Designing a minibinder against the gliding motility lipoprotein GldH

The binder covers an exposed stretch of β-strand on GldH, a gliding motility lipoprotein from an unclassified Bacteroidota, along with parts of the neighbouring strands and a loop. Much of this surface is charged. All structures here are computed, and each outcome describes a predicted shift in binding that nobody has measured.

The target sequence is: MKNSVGLFLLIGLLAVACNRNEPISQFHTFPNATWARFENLDFEFPVEDIEKGYDFTIILKHTAKFPADALSINVVMNTPGGEERIRDHNLFLKDRDGVFIGYETDGIFNRTIKLREGMKFQEPGLVKFDIENLMTKYYTPGIIEIGIVMEVAEE

The starting binder, 94 residues long, is: DDDDDDLLSLAEYLIRELARRGIRVSLDDARPLPDDGGIPEYEFVFEADRPVSVSVVYRLIREYLRERLPNRPYLIDIIREGFTITIYVYISDL

Computed backbone of the complex, before any changes:
């Protein structure tokens, strides 16, 4: 019966793995709410089930000290199958009237920006993201936290 | 109008600059894209003789656009799969 106990534990581990449809998040927090242009951000997410699509979302926390209308970044993505992509993004944080967009709590604005929707992968493994600050000044004040959330896409 | 000439000039620039780095590429497709739905204004498809870093191509395009079109905002999107490099350049009126 020892082999049956080992199989039972293996089945239990697979059941826990099946609960891995919950979102996976990684965050970078900036000391003094300041992001320097040389501070590239790295993120990694495991993709195990290639039959599923995945959504990737940027989570941004910032203050009113952010000095522009938009946060300019590029994002480099590397897939387990060897695809590489670099894409510019202008993340508008103010509307056309100069008012900060989004929900504010205790001086902190929370923004959710979709990066990819329903992405499918050819191979299982780590998908990697690198985010570079493209703002013109060396320091970008008012940026508290940047994260990426991976979750299984809805149909 | 002159955007098609700029497109071809960027493609020729990339071929030349990659060749100086020991990388041979051929241009498989270059076209302006229709303006329906906020799609990229230009698309290039290159085939390279080896895998090429998207960051290298990105930097070359940024250098070209800053010198040739300094007053026009742009966004760059580059995809590499194996030896195929697909480039989208968005020129925005922001």
């Amino acid at each position: 019966m020892k082999n049956s106990v080992g199989l039972f534990l293996l089945i239990g581990l697979l059941a826990v793995a099946c609960n891995r449809n919950e979102p996976i998040s990684q965050f970078h927090t900036f000391p003094n709410a300041t992001w320097a242009r040389f501070e590239n951000l790295d993120f990694e997410f495991p993709v195990e089930d290639i039959e599923k699509g995945y959504d990737f979302t940027i989570i941004l926390k910032h203050t009113a000290k952010f000095p522009a209308d938009a946060l300019s970044i590029n994002v480099v993505m590397n897939t387990p199958g060897g695809e590489e992509r670099i894409r510019d993004h202008n993340l508008f944080l103010k509307d056309r009237d100069g008012v900060f967009i989004g929900y504010e709590t205790d001086g902190i604005f929370n923004r959710t920006i979709k990066l990819r929707e329903g992405m499918k992968f050819q191979e299982p493994g780590l998908v990697k993201f690198d985010i570079e600050n493209l703002m013109t000044k060396y320091y970008t004040p008012g940026i508290i936290e940047i994260g990426i959330v991976m979750e299984v896409a809805e149909e | 109008d002159d955007d098609d000439d700029d497109l071809l000039s960027l493609a020729e620039y990339l071929i030349r600059e990659l060749a100086r780095r020991g990388i041979r590429v051929s241009l498989d497709d270059a076209r302006p894209l229709p303006d329906d739905g906020g799609i990229p204004e230009y698309e290039f498809v290159f085939e390279a003789d080896r895998p090429v870093s998207v960051s290298v191509v990105y930097r070359l395009i940024r250098e070209y656009l800053r010198e040739r079109l300094p007053n026009r905002p742009y966004l760059i999107d580059i995809i590499r799969e194996g030896f195929t490099i697909t480039i989208y350049v968005y020129i925005s009126d922001l």

The binder's third strand pairs with the target strand running from Gly82 to Asp88, and its second helix lies alongside. Each variant is made from the best design so far and compared with it.

1. Arg80→Pro is far inferior by the score. The binder's Arg80 pairs its backbone with target Glu84, forms a salt bridge with that residue and hydrogen-bonds to the backbone of Gly82. Proline has neither an amide hydrogen nor a charge, which probably explains why the binder can no longer be placed reliably.

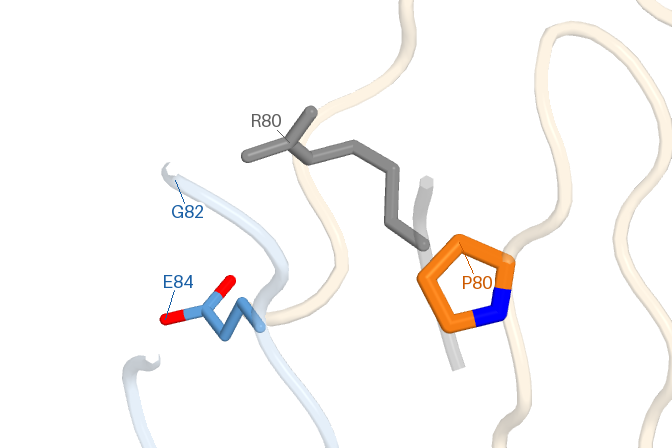
Arg80→Pro beside target Gly82 and Glu84, with the old side chain gray, the new one orange and target residues blue. Throughout, dashed lines are the polar contacts of just the one model drawn; only those that persist from model to model count as bonds in the text.

2. Leu75→Tyr with Asp77→Leu gives a greatly inferior score. The tyrosine trades Leu75's contact with target Asp88 for packing and a hydrogen bond with Arg87. Leu77 still rests against target Arg87, but the aspartate's salt bridges to Arg85 and Arg87 are gone. Leaving two arginines without their counter-charge is a plausible cost, though neither substitution is tested alone.

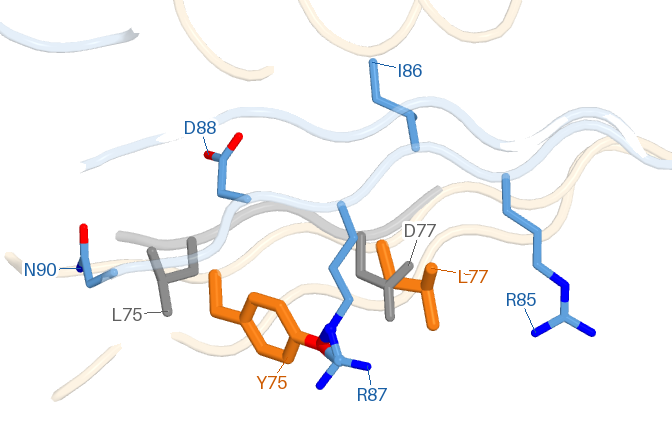
Leu75→Tyr and Asp77→Leu, with target Arg85 through Asp88 and Asn90.

3. Arg62→Gly leaves the score about level, and the arginine stays. This helix residue only grazes target Leu134, and glycine makes no lasting contact, so there seems to be little to lose here.

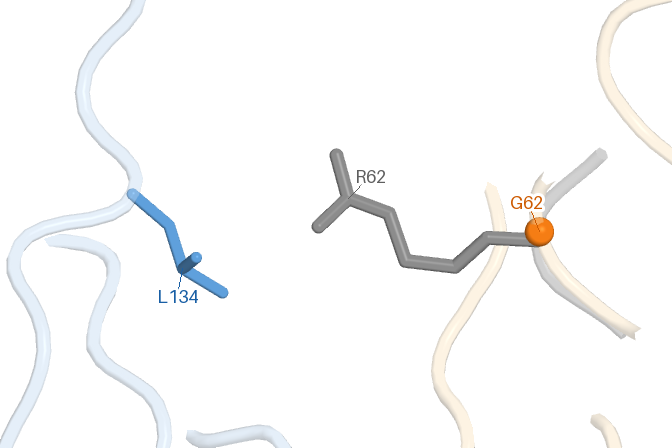
Arg62→Gly near target Leu134.

4. With Ile78→Ala, the variant is far inferior by the score. Its backbone still pairs with target Ile86, but the methyl group cannot reach that residue's side chain as isoleucine does. Strand pairing apparently needs hydrophobic packing to go with it.

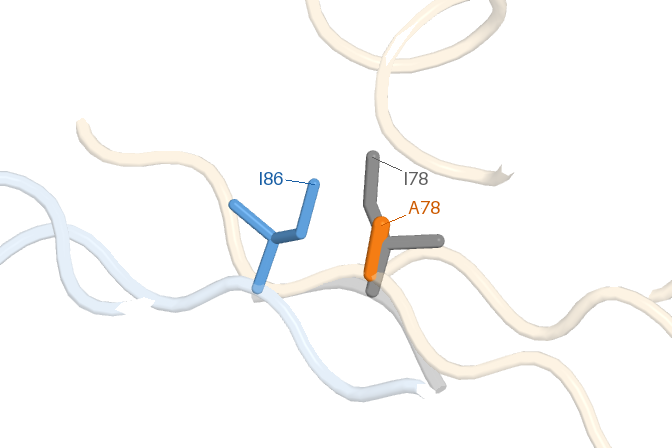
Ile78→Ala opposite target Ile86.

5. Ile79→Lys is inferior by the score. Both side chains lie against target Glu83 and Arg85, so the contacts alone do not explain the loss. The lysine gains no salt bridge to Glu83, and its charge may be unwelcome beside Arg85.

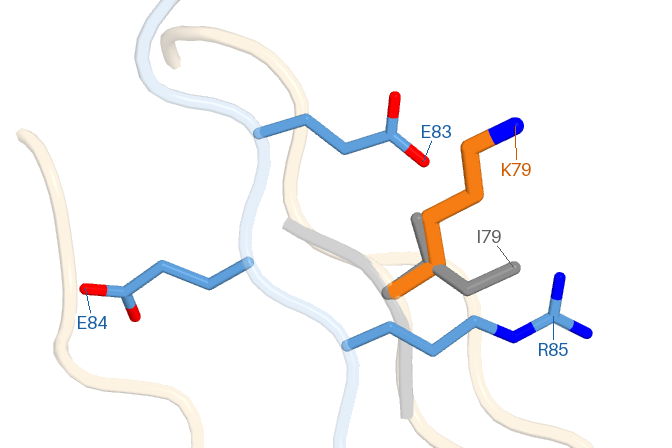
Ile79→Lys with target Glu83, Glu84 and Arg85.

6. Tyr58→Phe proves greatly inferior by the score. The ring, projecting from the binder's helix, still meets target Ile86 and Asp88 and now touches Asn74, but the hydrogen bond to Asp88 disappears. Since only a hydroxyl is removed, that bond is probably worth a great deal.

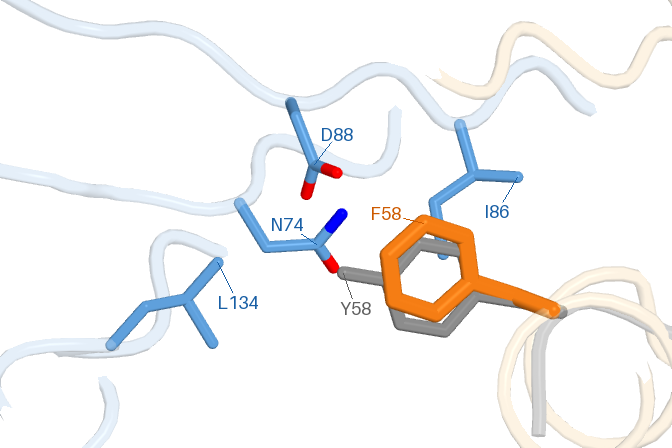
Tyr58→Phe among target Asn74, Ile86, Asp88 and Leu134.

7. The pair Leu75→Ala and Arg80→Glu scores as far inferior, and no dependable binding arrangement emerges. Alanine shortens the side chain that lay against target Asp88, while glutamate puts a negative charge where arginine bridged to target Glu84. Repulsion is a likely contributor, but the two effects cannot be separated.

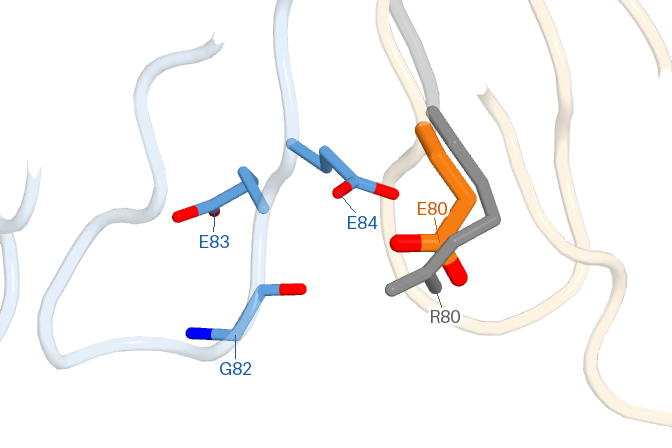
Arg80→Glu beside target Gly82, Glu83 and Glu84.

8. Tyr58→Arg together with Tyr90→Asp is inferior by a wide margin, and the binder's position becomes uncertain. Arginine could in principle pair with target Asp88, but it lacks the ring that covers Ile86. The binder's Tyr90, on its fourth strand, has no persistent target contact, so any harm from aspartate there might come through the binder's own fold.

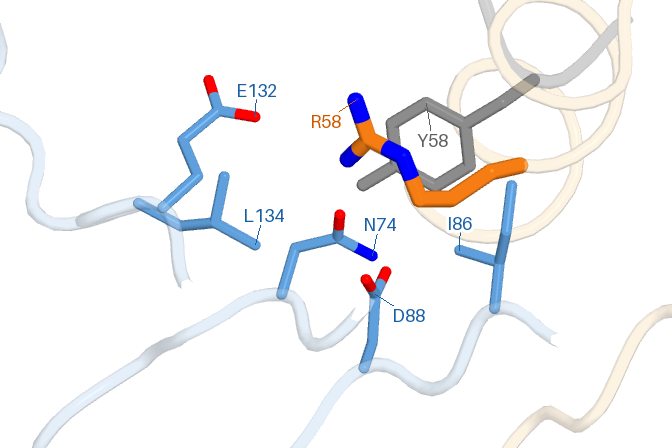
Tyr58→Arg with target Asn74, Ile86, Asp88, Glu132 and Leu134.

9. Combining Val52→Thr and Ser53→Ala yields an inferior score. Both original residues sit in the loop before the second helix and brush target Glu84, and neither replacement keeps a regular contact. Such faint contacts explain little. Serine often caps the start of a helix, so a local structural effect is possible.

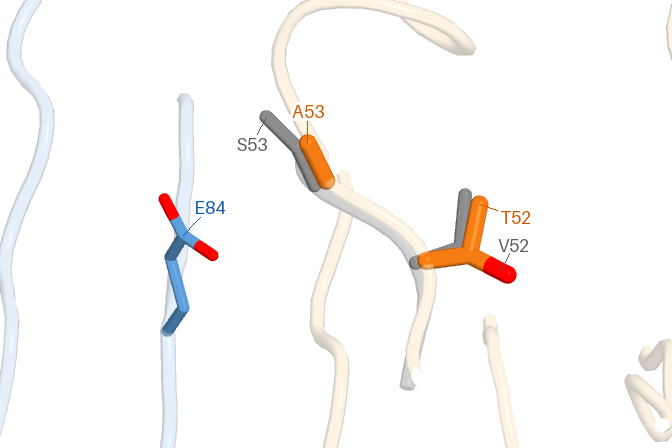
Val52→Thr and Ser53→Ala near target Glu84.

10. Val54→Met with Glu81→Arg is inferior by the score. The arginine turns a close approach of like charges into a salt bridge with target Glu83, which looks favourable. Methionine still touches target Glu84 and Ile86, but Val54's backbone hydrogen bond to Glu84 is lost, as is the packing of the binder's Ile78 against Ile86. The longer side chain may crowd this patch, although the pair does not settle which substitution is responsible.

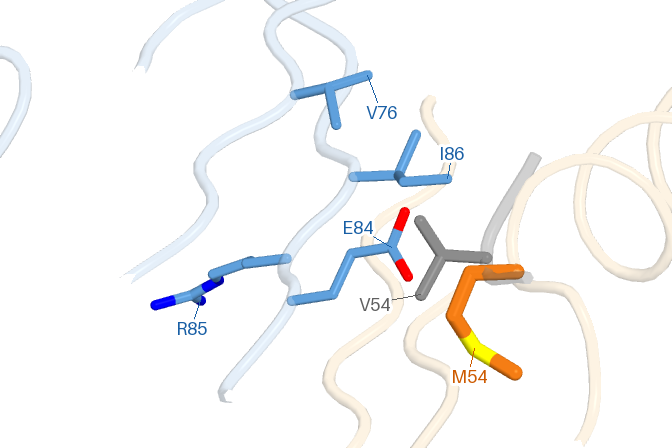
Val54→Met with target Val76, Glu84, Arg85 and Ile86.

11. By the score, Tyr58→Val plus Ile79→Asp is far inferior, and the complex cannot be modelled with confidence. Valine lacks both the reach and the hydroxyl that tyrosine offers target Ile86 and Asp88. Aspartate replaces a hydrophobic side chain with an acid next to target Glu83. Either could be damaging.

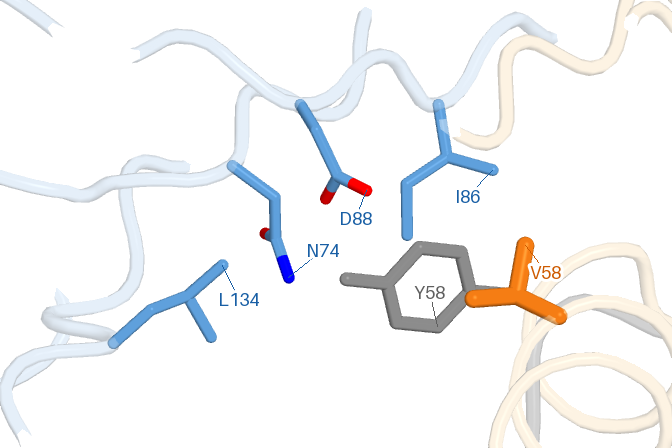
Tyr58→Val laid onto the earlier design's pose, with target Asn74, Ile86, Asp88 and Leu134.

12. Arg80→Leu makes the score greatly inferior. Backbone pairing with target Glu84 survives, while the salt bridge and the hydrogen bond to Gly82 do not. This is more informative than the proline variant, because it suggests that arginine's polar interactions matter even when the strands stay paired.

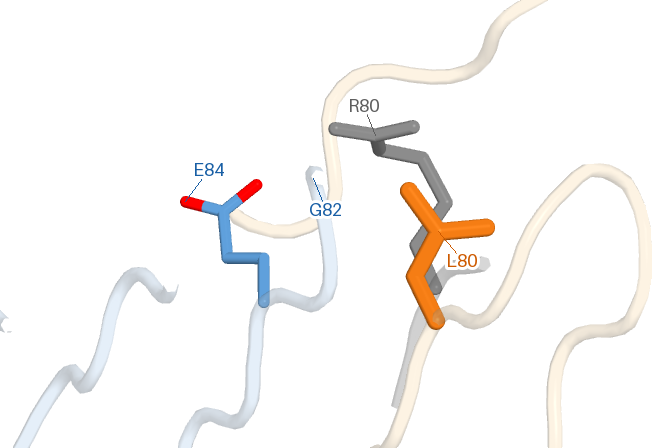
Arg80→Leu beside target Gly82 and Glu84.

13. Leu75→Arg comes out inferior by the score. Arginine lies against target Asp88 just as leucine does, without forming a salt bridge. The contacts give no clear reason for the decline, but a nearby acid evidently does not guarantee a benefit from positive charge.

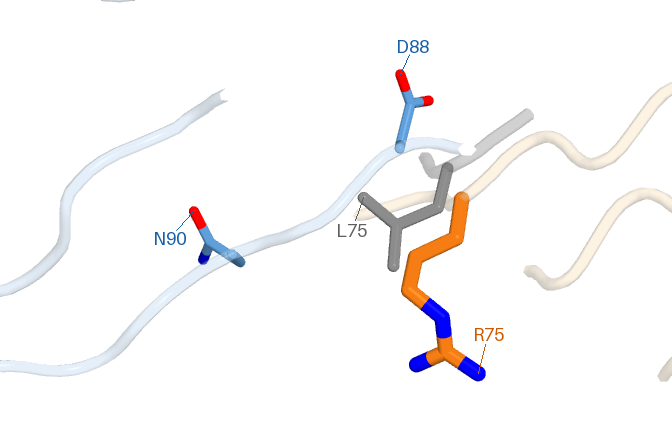
Leu75→Arg with target Asp88 and Asn90.

14. Ile79→Leu is superior by the score and becomes the best design so far. Isoleucine touches target Glu83 and Arg85, whereas leucine here touches only Arg85, so no new contact accounts for the gain. Leucine may fit the aliphatic stem of that arginine better, and a preference for an uncharged side chain would agree with the lysine and aspartate variants.

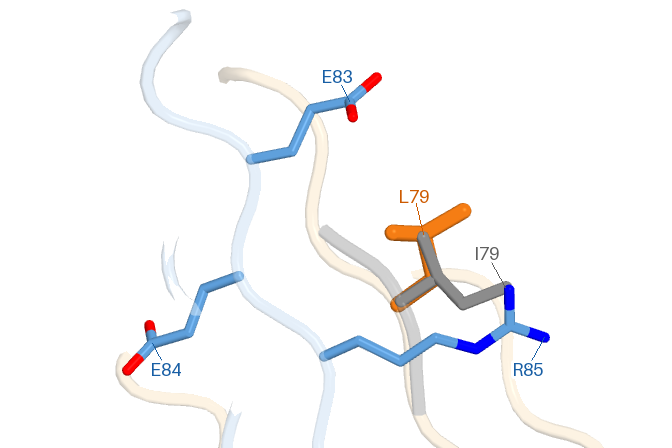
Ile79→Leu with target Glu83, Glu84 and Arg85.

15. Arg59→Tyr and Ile78→Val, added to the Leu79 design, give a superior score, and both are carried forward. Arg59 has no sustained target contact, but tyrosine reaches from the helix to hydrogen-bond with target Glu132. Valine keeps the backbone pairing with target Ile86 and, unlike alanine, the side-chain packing too. The new bond is an attractive explanation, but the gain belongs to the pair.

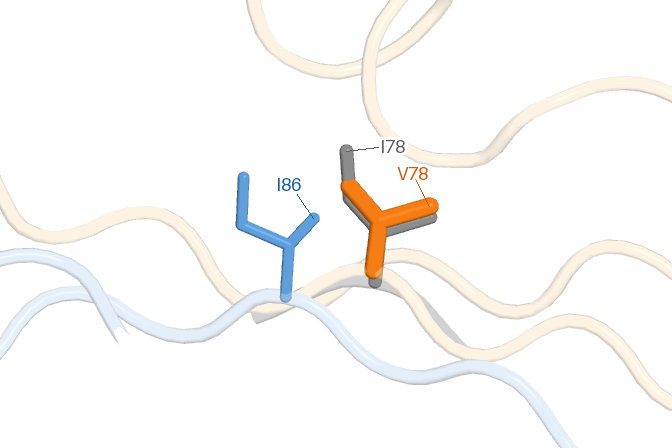
Ile78→Val opposite target Ile86.

16. Tyr74→Phe is roughly equivalent by the score and is not kept. Either ring, on the binder's third strand, makes only glancing contact with target Asp88. In contrast to Tyr58, this tyrosine donates no hydrogen bond to the target, which may be why its hydroxyl is dispensable.

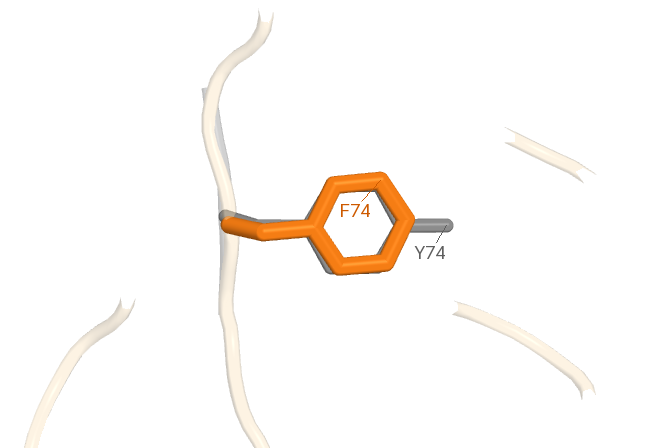
Tyr74→Phe, with no target residue close enough to be drawn.

17. Arg62→Ile with Arg80→Tyr is far inferior by the score, leaving no trustworthy placement of the binder. In the best design so far, Arg62 rests against target Leu134, and Arg80 still engages Gly82 and Glu84. The earlier single substitutions make the loss of Arg80 the likelier cause, though a contribution from Ile62 cannot be excluded.

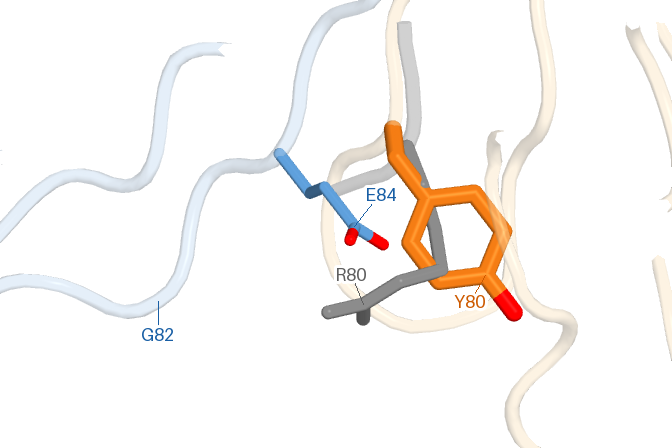
Arg80→Tyr laid onto the earlier design's pose, with target Gly82 and Glu84.

The best design overall is variant 15, which carries Arg59→Tyr, Ile78→Val and Ile79→Leu. It is superior to the start by the score, and its interface is predicted with confidence. In this model Leu79 touches both target Glu83 and Arg85, and Tyr58 also hydrogen-bonds to target Asn74.

Its sequence is: DDDDDDLLSLAEYLIRELARRGIRVSLDDARPLPDDGGIPEYEFVFEADRPVSVSVVYYLIREYLRERLPNRPYLIDVLREGFTITIYVYISDL

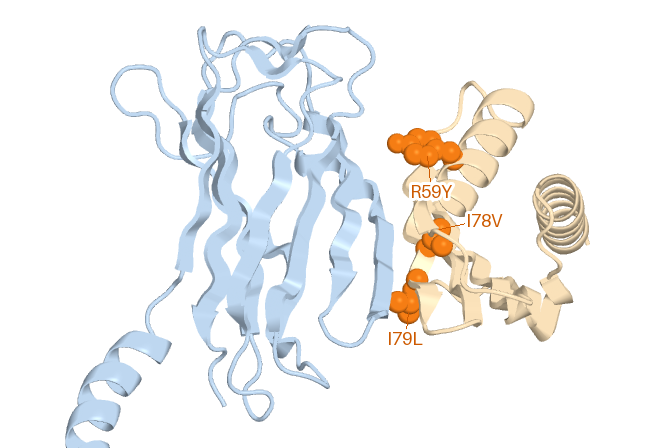
The final complex, with the target pale blue, the binder pale orange and the side chains that differ from the start as orange spheres.

The predictions favour a binder that extends the target's sheet, with binder residues 76, 78 and 80 pairing their backbones with target Asp88, Ile86 and Glu84. Along that strand they favour arginine at 80 for target Glu84 and Gly82, leucine at 79 against Arg85, and valine or isoleucine at 78 to cover Ile86. On the helix, Tyr58 supplies both a ring for Ile86 and a hydroxyl for Asp88. Leu75 also fares better than any replacement tried.

Evidence from paired substitutions, which is less direct, supports keeping the binder's Asp77 between the target's two arginines, Val54 beside Ile86 and the Val52–Ser53 loop, and placing tyrosine at 59 to reach Glu132. Binder positions 62 and 74 tolerate the single changes tried. The things to avoid are replacing Arg80, removing the Tyr58 hydroxyl, shrinking residue 78 to alanine, and adding positive charge at 75 or 79 merely because a target acid lies nearby.